# Reshaping an antibody interface on the toxin RelE

The antibody Fv in this study covered a mostly helical surface of the addiction module toxin RelE, from the Patescibacteria group, along with the neighbouring N-terminal strand and a serine-bearing loop. Hydrophobic side chains made up much of this surface, with lysines, glutamines and a glutamate among them. All structures and binding effects described here came from computation, and only experiments could confirm them.

Target sequence: MNLSYTPQAVKQIQKLPQAEKKKVIRKLELLVTDPKVGKPLKGELEGLYSLRAWPYRIIYKIKSSTIIIYSVAHRQSAYRK

Starting Fv: VH: QVQLQESGPGLVKPSETLSLTCTVSGFSVSSYDLHWVRQAPGKGLEWLGVIYPSGRTNYNTPFTSRLTISVDTSKNQFSLKLSSVTAADTAVYYCARTFAIAILHWGQGTLVTVSS VL: EIVLTQSPDFQSVTPKEKVTITCRASQSVIFNLHWYQQKPDQSPKLLIKHVWDPMSGIPSRFSGSGSGTDFTLTINSLEAEDAATYYCQQNFSLPWTFGQGTKLEIK

This is the structural model for those sequences.
Amino acid sequence: MNLSYTPQAVKQIQKLPQAEKKKVIRKLELLVTDPKVGKPLKGELEGLYSLRAWPYRIIYKIKSSTIIIYSVAHRQSAYRK
Amino acid sequence: QVQLQESGPGLVKPSETLSLTCTVSGFSVSSYDLHWVRQAPGKGLEWLGVIYPSGRTNYNTPFTSRLTISVDTSKNQFSLKLSSVTAADTAVYYCARTFAIAILHWGQGTLVTVSS
Amino acid sequence: EIVLTQSPDFQSVTPKEKVTITCRASQSVIFNLHWYQQKPDQSPKLLIKHVWDPMSGIPSRFSGSGSGTDFTLTINSLEAEDAATYYCQQNFSLPWTFGQGTKLEIK
Repeated sequence: MNLSYTPQAVKQIQKLPQAEKKKVIRKLELLVTDPKVGKPLKGELEGLYSLRAWPYRIIYKIKSSTIIIYSVAHRQSAYRK
Repeated sequence: QVQLQESGPGLVKPSETLSLTCTVSGFSVSSYDLHWVRQAPGKGLEWLGVIYPSGRTNYNTPFTSRLTISVDTSKNQFSLKLSSVTAADTAVYYCARTFAIAILHWGQGTLVTVSS
Repeated sequence: EIVLTQSPDFQSVTPKEKVTITCRASQSVIFNLHWYQQKPDQSPKLLIKHVWDPMSGIPSRFSGSGSGTDFTLTINSLEAEDAATYYCQQNFSLPWTFGQGTKLEIK
């Protein structure tokens, strides 16, 4: 699976402390090998998935052979967009 | 254990098609992203393209019209075809597999010379 | 396309010295940058993935740092066996690209 990032996700990842970046990296490695490991979202966020990288969540979409990373945000704000 | 091995003709004439096969063991070609990378003599590494488990491909921009990467699941192999070759296509060709995101497993490489 | 520019292209180094190799990306690759070592007549070997994360069995003298566009591979106390060409590689966006390489030789 190919990874792609929204501009928002890039900004959010760049702001993370190094320890949190390392956790996100491990989860992205997992996504490439098992794209459906995240929880499917419902309602307004239907079609998206959520994968925990405590205290952050990775919100992503699977399209063809690409995983699109929409956001990496603290769980309180992860679902806003 | 994971192994990849390139095979094919070492000499190809200009304007013909370069054709290589990668035979793998220790994993299924249908389960991993599979890459081709080349290196001209004395030069750096150049990423050529990838084929995904879905069968979709992505090729580096200069090669989009000449390159085909394909998989033969029954033989556990994947292949490279590069059409209309010139001397500039002389290189060592590597097949490779990723570990998660980074390229970890490389074949030993095979030199292909394009010459009359 | 994201261009990776390494510096220096070539360096002759005395054993036991510290070596730094830089890689600059033409745009941010966040942490999607990896380092490879290639010895003559050998396939490339992945040293460090995701800027900082060394592969199993890589000597502790190798380390990586940086983020965004500026990255560094450091070899503390160079060993003779470290003579090789080193490449950075990004997988932030297609096409995947490599730096032009940095060749290290022993003085």

Antibody residues are labelled VH or VL and numbered sequentially along each chain. Each design made one swap in the template, meaning the best design up to that point, and was compared with it.

## 1. VL F92L

VL F92, in CDR-L3, rested against target Y5 and V10. Swapping it for leucine had a strongly negative predicted effect, and the starting Fv remained the template.

The variant could not be placed reliably on the target, so its contacts were unknown. Leucine is hydrophobic but lacks a broad, flat ring, which may have mattered in the setting of this template.

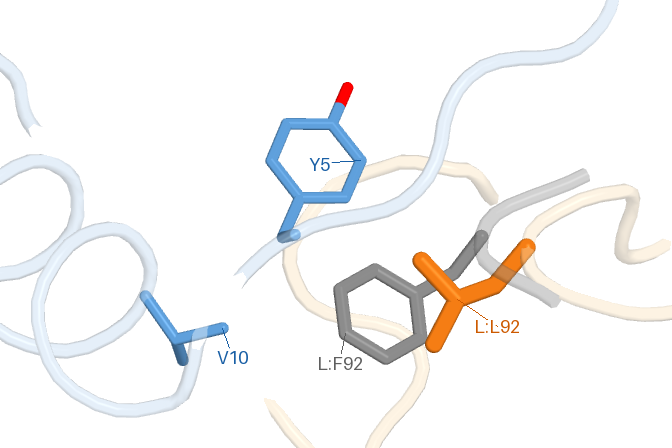
VL F92L, with the old side chain in gray, the new one in orange, and target Y5 and V10 in blue. Dashes in these pictures mark polar contacts in a single prediction; the discussion ignores those that don't recur across predictions.

## 2. VH I101R

This swap put arginine in CDR-H3, where VH I101 had touched target L3, L28, E29 and V32. The predicted effect was negative by a wide margin, and isoleucine stayed.

No dependable binding arrangement emerged. Arginine could in principle pair with target E29, but the other neighbours were hydrophobic, and burying a charge among them was probably too costly.

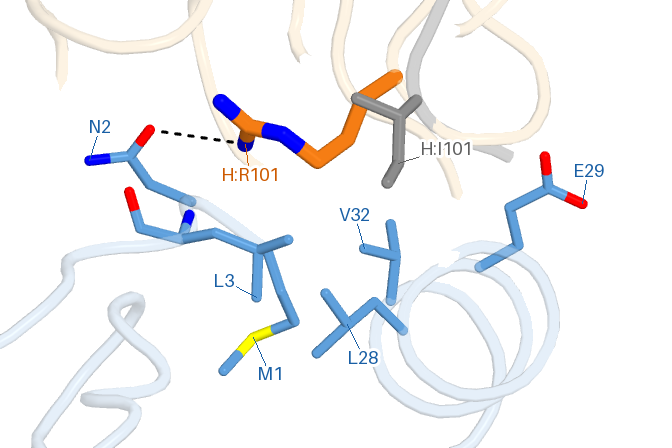
VH I101R beside target M1, N2, L3, L28, E29 and V32.

## 3. VL I30R

In CDR-L1, VL I30 lay against target Y5, V10, I13 and Q14. Replacing it with arginine produced a large negative effect in the prediction, so the swap was dropped.

The modelled complex was too uncertain to interpret. A long, charged side chain likely fitted poorly on a largely nonpolar patch that had accommodated a compact, branched one.

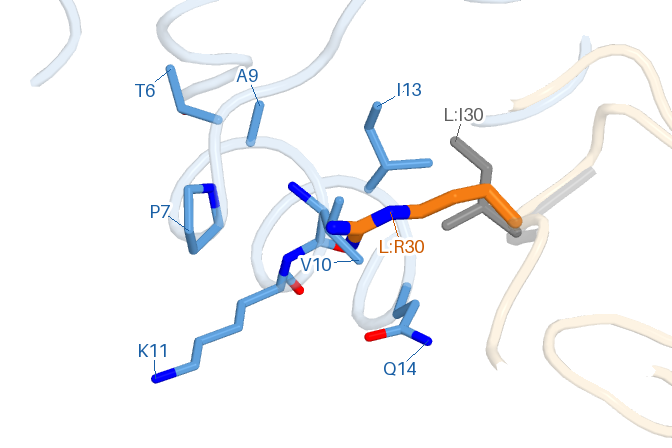
VL I30R, laid onto the template's pose, near target P7, V10, K11, I13 and Q14.

## 4. VL F92V

Valine took the place of VL F92, the ring that contacted target Y5 and V10. The computed effect was sharply negative, leaving the template unchanged.

This variant also lacked a trustworthy pose. Valine is short and branches close to the backbone, so it may have been unable to reach the surface that phenylalanine covered.

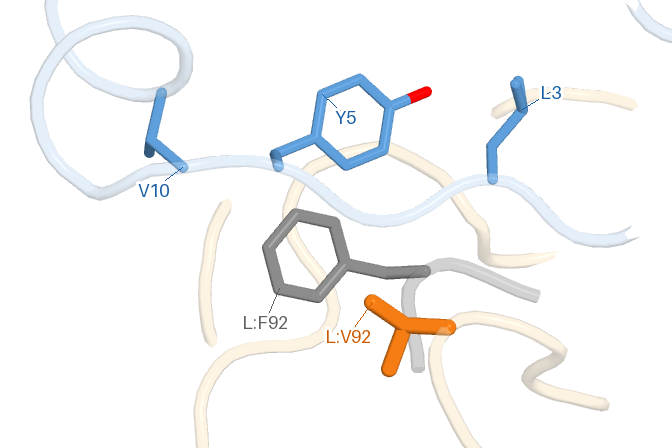
VL F92V with target L3, Y5 and V10.

## 5. VH R56E

VH R56, in CDR-H2, leaned on target S64 and formed a hydrogen bond with it. A swap to glutamate reversed its charge. The predicted effect was strongly positive, and this design became the template.

VH E56 hydrogen-bonded to both target S64 and S65, and also to the backbone of S65. A carboxylate can accept hydrogen bonds from serine hydroxyls and backbone amides, which probably made it a better match for this loop than arginine, a donor. A charged residue can thus suit a site whose partners are uncharged.

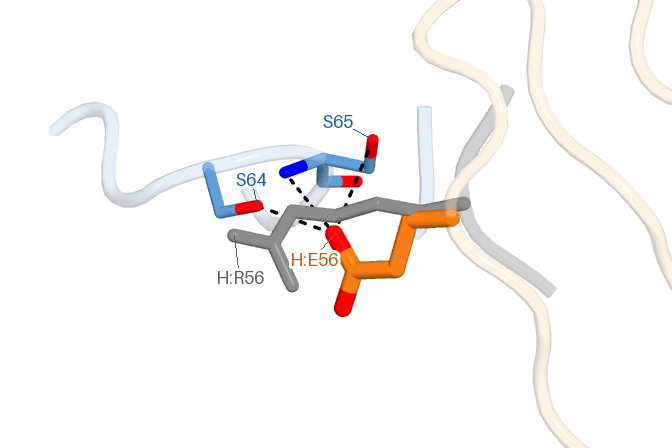
VH R56E next to target S64 and S65.

## 6. VL F31E

The ring of VL F31, in CDR-L1, sat among target I13, K21, V24, I25 and L28. With glutamate in its place, the predicted effect was negative, and the swap was not kept.

VL E31 formed a salt bridge with target K21 and still touched I25, but no longer reached I13, V24 or L28. Elsewhere, VH I101 lost target L28, and VL W52 lost target Q18 and K21. The new ion pair apparently could not repay the loss of hydrophobic packing.

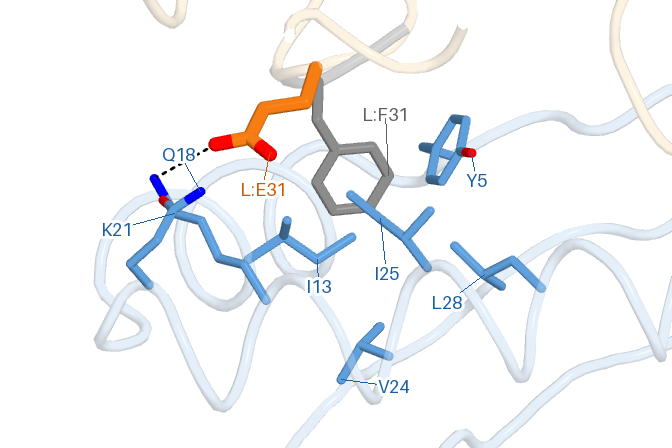
VL F31E among target I13, Q18, K21, V24, I25 and L28.

## 7. VH D33N

VH D33, in CDR-H1, made a hydrogen bond to the backbone of target M1. Changing it to asparagine, its uncharged counterpart, was essentially neutral in the prediction. The template kept aspartate.

VH N33 also bonded to that backbone, suggesting that hydrogen bonding mattered more here than charge. A separate hydrogen bond, between VL H50 and target E29, disappeared without an evident net cost.

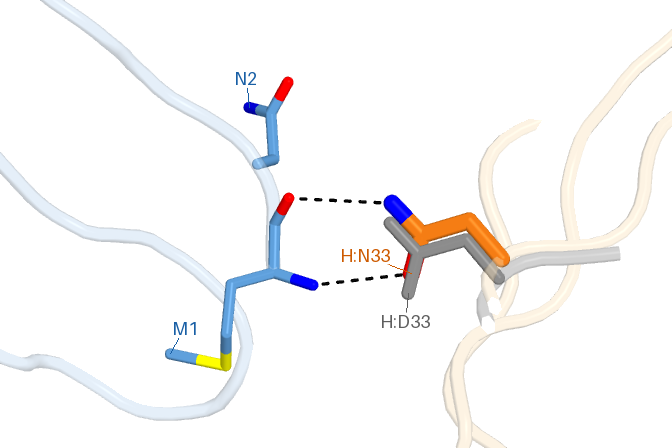
VH D33N near target M1 and N2.

## 8. VH Y52T

Threonine replaced VH Y52, a CDR-H2 residue that lay against target N2 and S65. A large negative effect was predicted, and tyrosine was retained.

VH T52 touched only target S65. The hydrogen bond from VH S54 to target S65 was lost, as were the contacts of VL L94 with target N2 and VL F31 with target K21. The tyrosine ring probably spanned the strand and loop while helping to position its neighbours, a job for which threonine seemed too small.

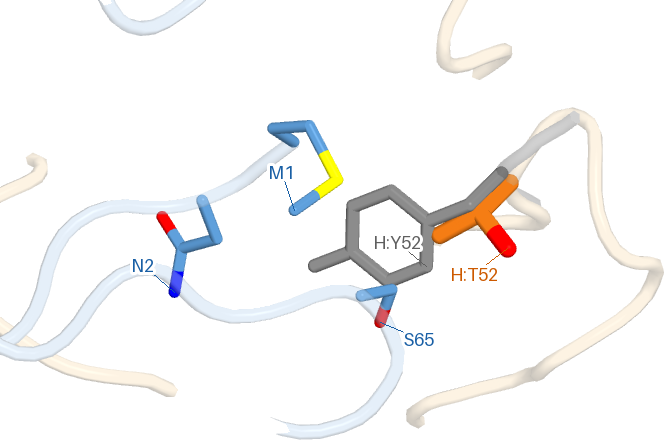
VH Y52T alongside target M1, N2 and S65.

## 9. VH A100G

VH A100, in CDR-H3, was in contact with target E29. Swapping it for glycine removed its methyl side chain. The predicted effect was positive, making VH R56E + VH A100G the new template.

VH G100 only grazed target E29, V32 and T33. VL H50 lost its hydrogen bond to target E29, while the negative charge of VL D53 was no longer close to that glutamate. Relief of this repulsion may have helped, as may glycine's greater backbone freedom, but the contacts did not settle the cause.

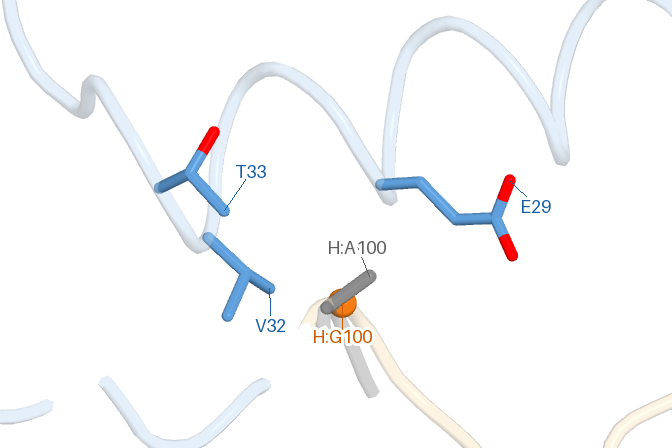
VH A100G facing target E29, V32 and T33.

## 10. VL W52F

In this template, VL W52 of CDR-L2 covered target Q18, K21 and K22. Phenylalanine, a smaller aromatic, gave a negative predicted effect and was not carried forward.

VL F52 held on to target K22 alone, and VL I30 lost contact with target V10. Lysine and glutamine have nonpolar stretches below their polar tips, and tryptophan's larger ring system likely covered these more fully.

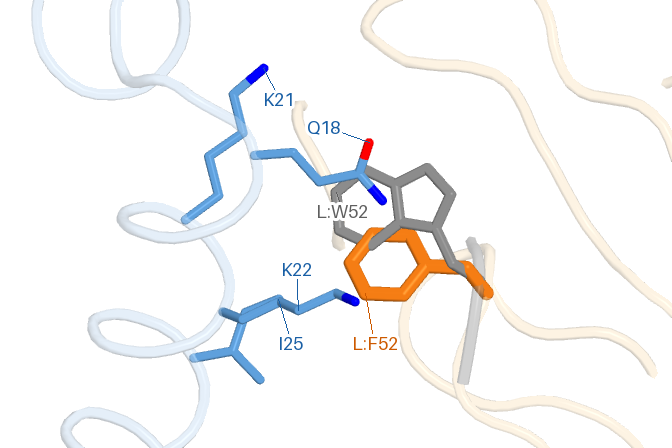
VL W52F beside target Q18, K21, K22 and I25.

## 11. VL F92L

The leucine swap at VL F92 came up again, now on the template carrying VH R56E + VH A100G, where phenylalanine still touched target Y5 and V10. This time the predicted effect was about neutral, and the template stayed as it was.

VL L92 kept both partners, although VL I30 lost its contacts with target Y5 and Q14. The contrast with design 1 suggested that the VH swaps had made the interface more tolerant of a smaller side chain here. A result on one template need not carry over to another.

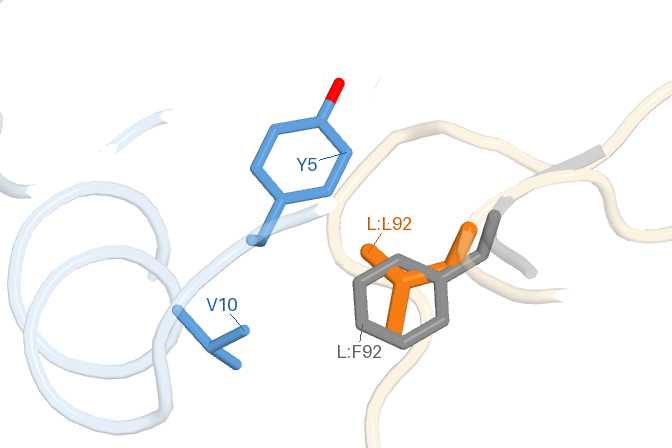
VL F92L with target Y5 and V10.

## 12. VL F31L

Leucine was swapped in for VL F31, whose ring contacted target I13, K21, V24, I25 and L28. The effect was predicted to be strongly negative, so phenylalanine remained.

VL L31 reached only target K21 and I25, and VL W52 lost target Q18 and K21. A new salt bridge between VL D53 and target R26 did not make up the difference. Hydrophobicity alone seemed insufficient without the ring's size and shape. Glutamate had cost less on an earlier template, perhaps because it could pair with target K21.

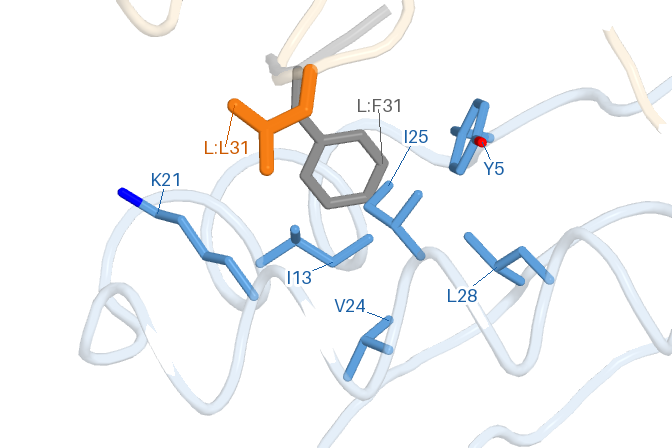
VL F31L among target Y5, I13, K21, V24, I25 and L28.

## 13. VL W52Q

This design exchanged VL W52, which lay across target Q18, K21 and K22, for glutamine. Its predicted effect came out negative, and the template kept tryptophan.

VL Q52 made only glancing contact with target Q18 and K22. As with phenylalanine, the likely problem was reduced coverage: these polar target residues appeared to favor a broad ring over a flexible polar partner.

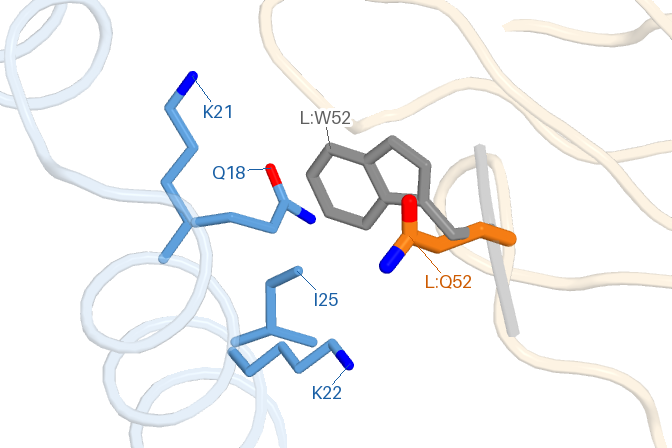
VL W52Q near target Q18, K21, K22 and I25.

## 14. VL F31R

Arginine replaced VL F31 at its site amid target I13, K21, V24, I25 and L28. The computed effect was heavily negative, and the swap was discarded.

The antibody's position on the target was too uncertain to assign contacts. Arginine presumably gave up the ring's packing while bringing a positive charge near target K21.

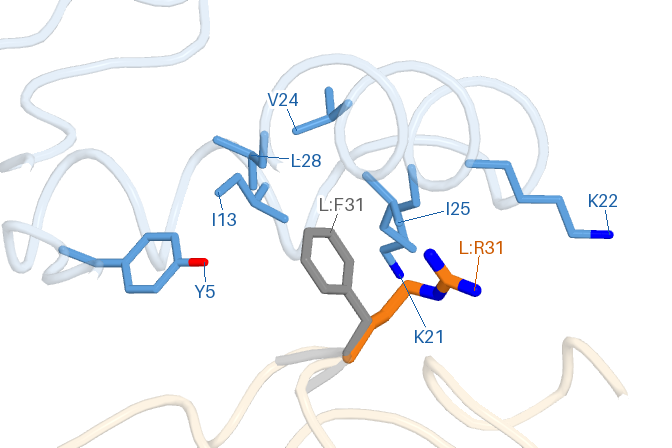
VL F31R, laid onto the template's pose, with target I13, K21, K22, V24, I25 and L28.

## 15. VL H50V

VL H50, in CDR-L2, was nestled against target I25 and E29. A swap to valine had a large negative predicted effect, and histidine stayed.

VL V50 touched only target I25, and the antibody shifted on the target. Packing was lost between VH E56 and target S65, VH I101 and target L28, and VL F31 and target K21. Since the template already lacked the histidine's hydrogen bond, it was probably the ring's shape that had helped to seat the antibody.

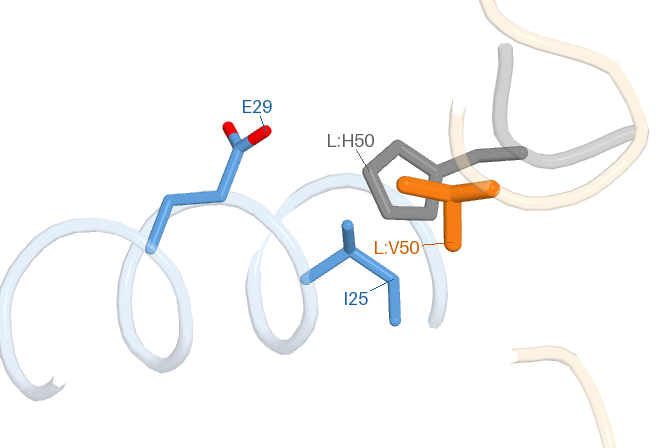
VL H50V next to target I25 and E29.

## The best design

Design 9, carrying VH R56E + VH A100G, was the best overall. Its predicted effect relative to the starting Fv was strongly positive, and its interface was modelled with confidence.

Final Fv: VH: QVQLQESGPGLVKPSETLSLTCTVSGFSVSSYDLHWVRQAPGKGLEWLGVIYPSGETNYNTPFTSRLTISVDTSKNQFSLKLSSVTAADTAVYYCARTFGIAILHWGQGTLVTVSS VL: EIVLTQSPDFQSVTPKEKVTITCRASQSVIFNLHWYQQKPDQSPKLLIKHVWDPMSGIPSRFSGSGSGTDFTLTINSLEAEDAATYYCQQNFSLPWTFGQGTKLEIK

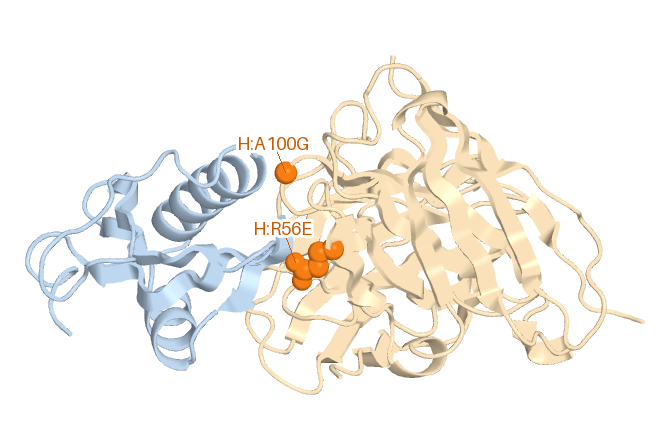
The whole final complex, with the target in pale blue, the antibody in pale orange, and the VH R56E + VH A100G swaps as orange spheres.

## What this target wanted from a binder

On the helical surface, the predictions favored well-fitted rings: VL F31 among target I13, V24, I25 and L28, VL W52 across target Q18, K21 and K22, and VL H50 against target I25 and E29. They also favored the hydrophobic VL I30 and VH I101 where strand met helix. Phenylalanine was the safest choice at VL 92, with leucine tolerated only on the improved template.

At the target's serine loop, the preferred combination was a hydrogen-bond acceptor, VH E56, beside the aromatic VH Y52. Either aspartate or asparagine served at VH 33, and glycine was favored over alanine at VH 100. The salt bridge from VL K49 to target E29 persisted, as did hydrogen bonds from VH S54, VL S28 and VL N32, though no swap tested those positions.

The predictions argued against arginine at VL 30, VL 31 or VH 101, and against smaller replacements for the rings at VL 31, VL 50, VL 52 and VH 52. At VL 31, even a new salt bridge did not compensate for giving up the ring.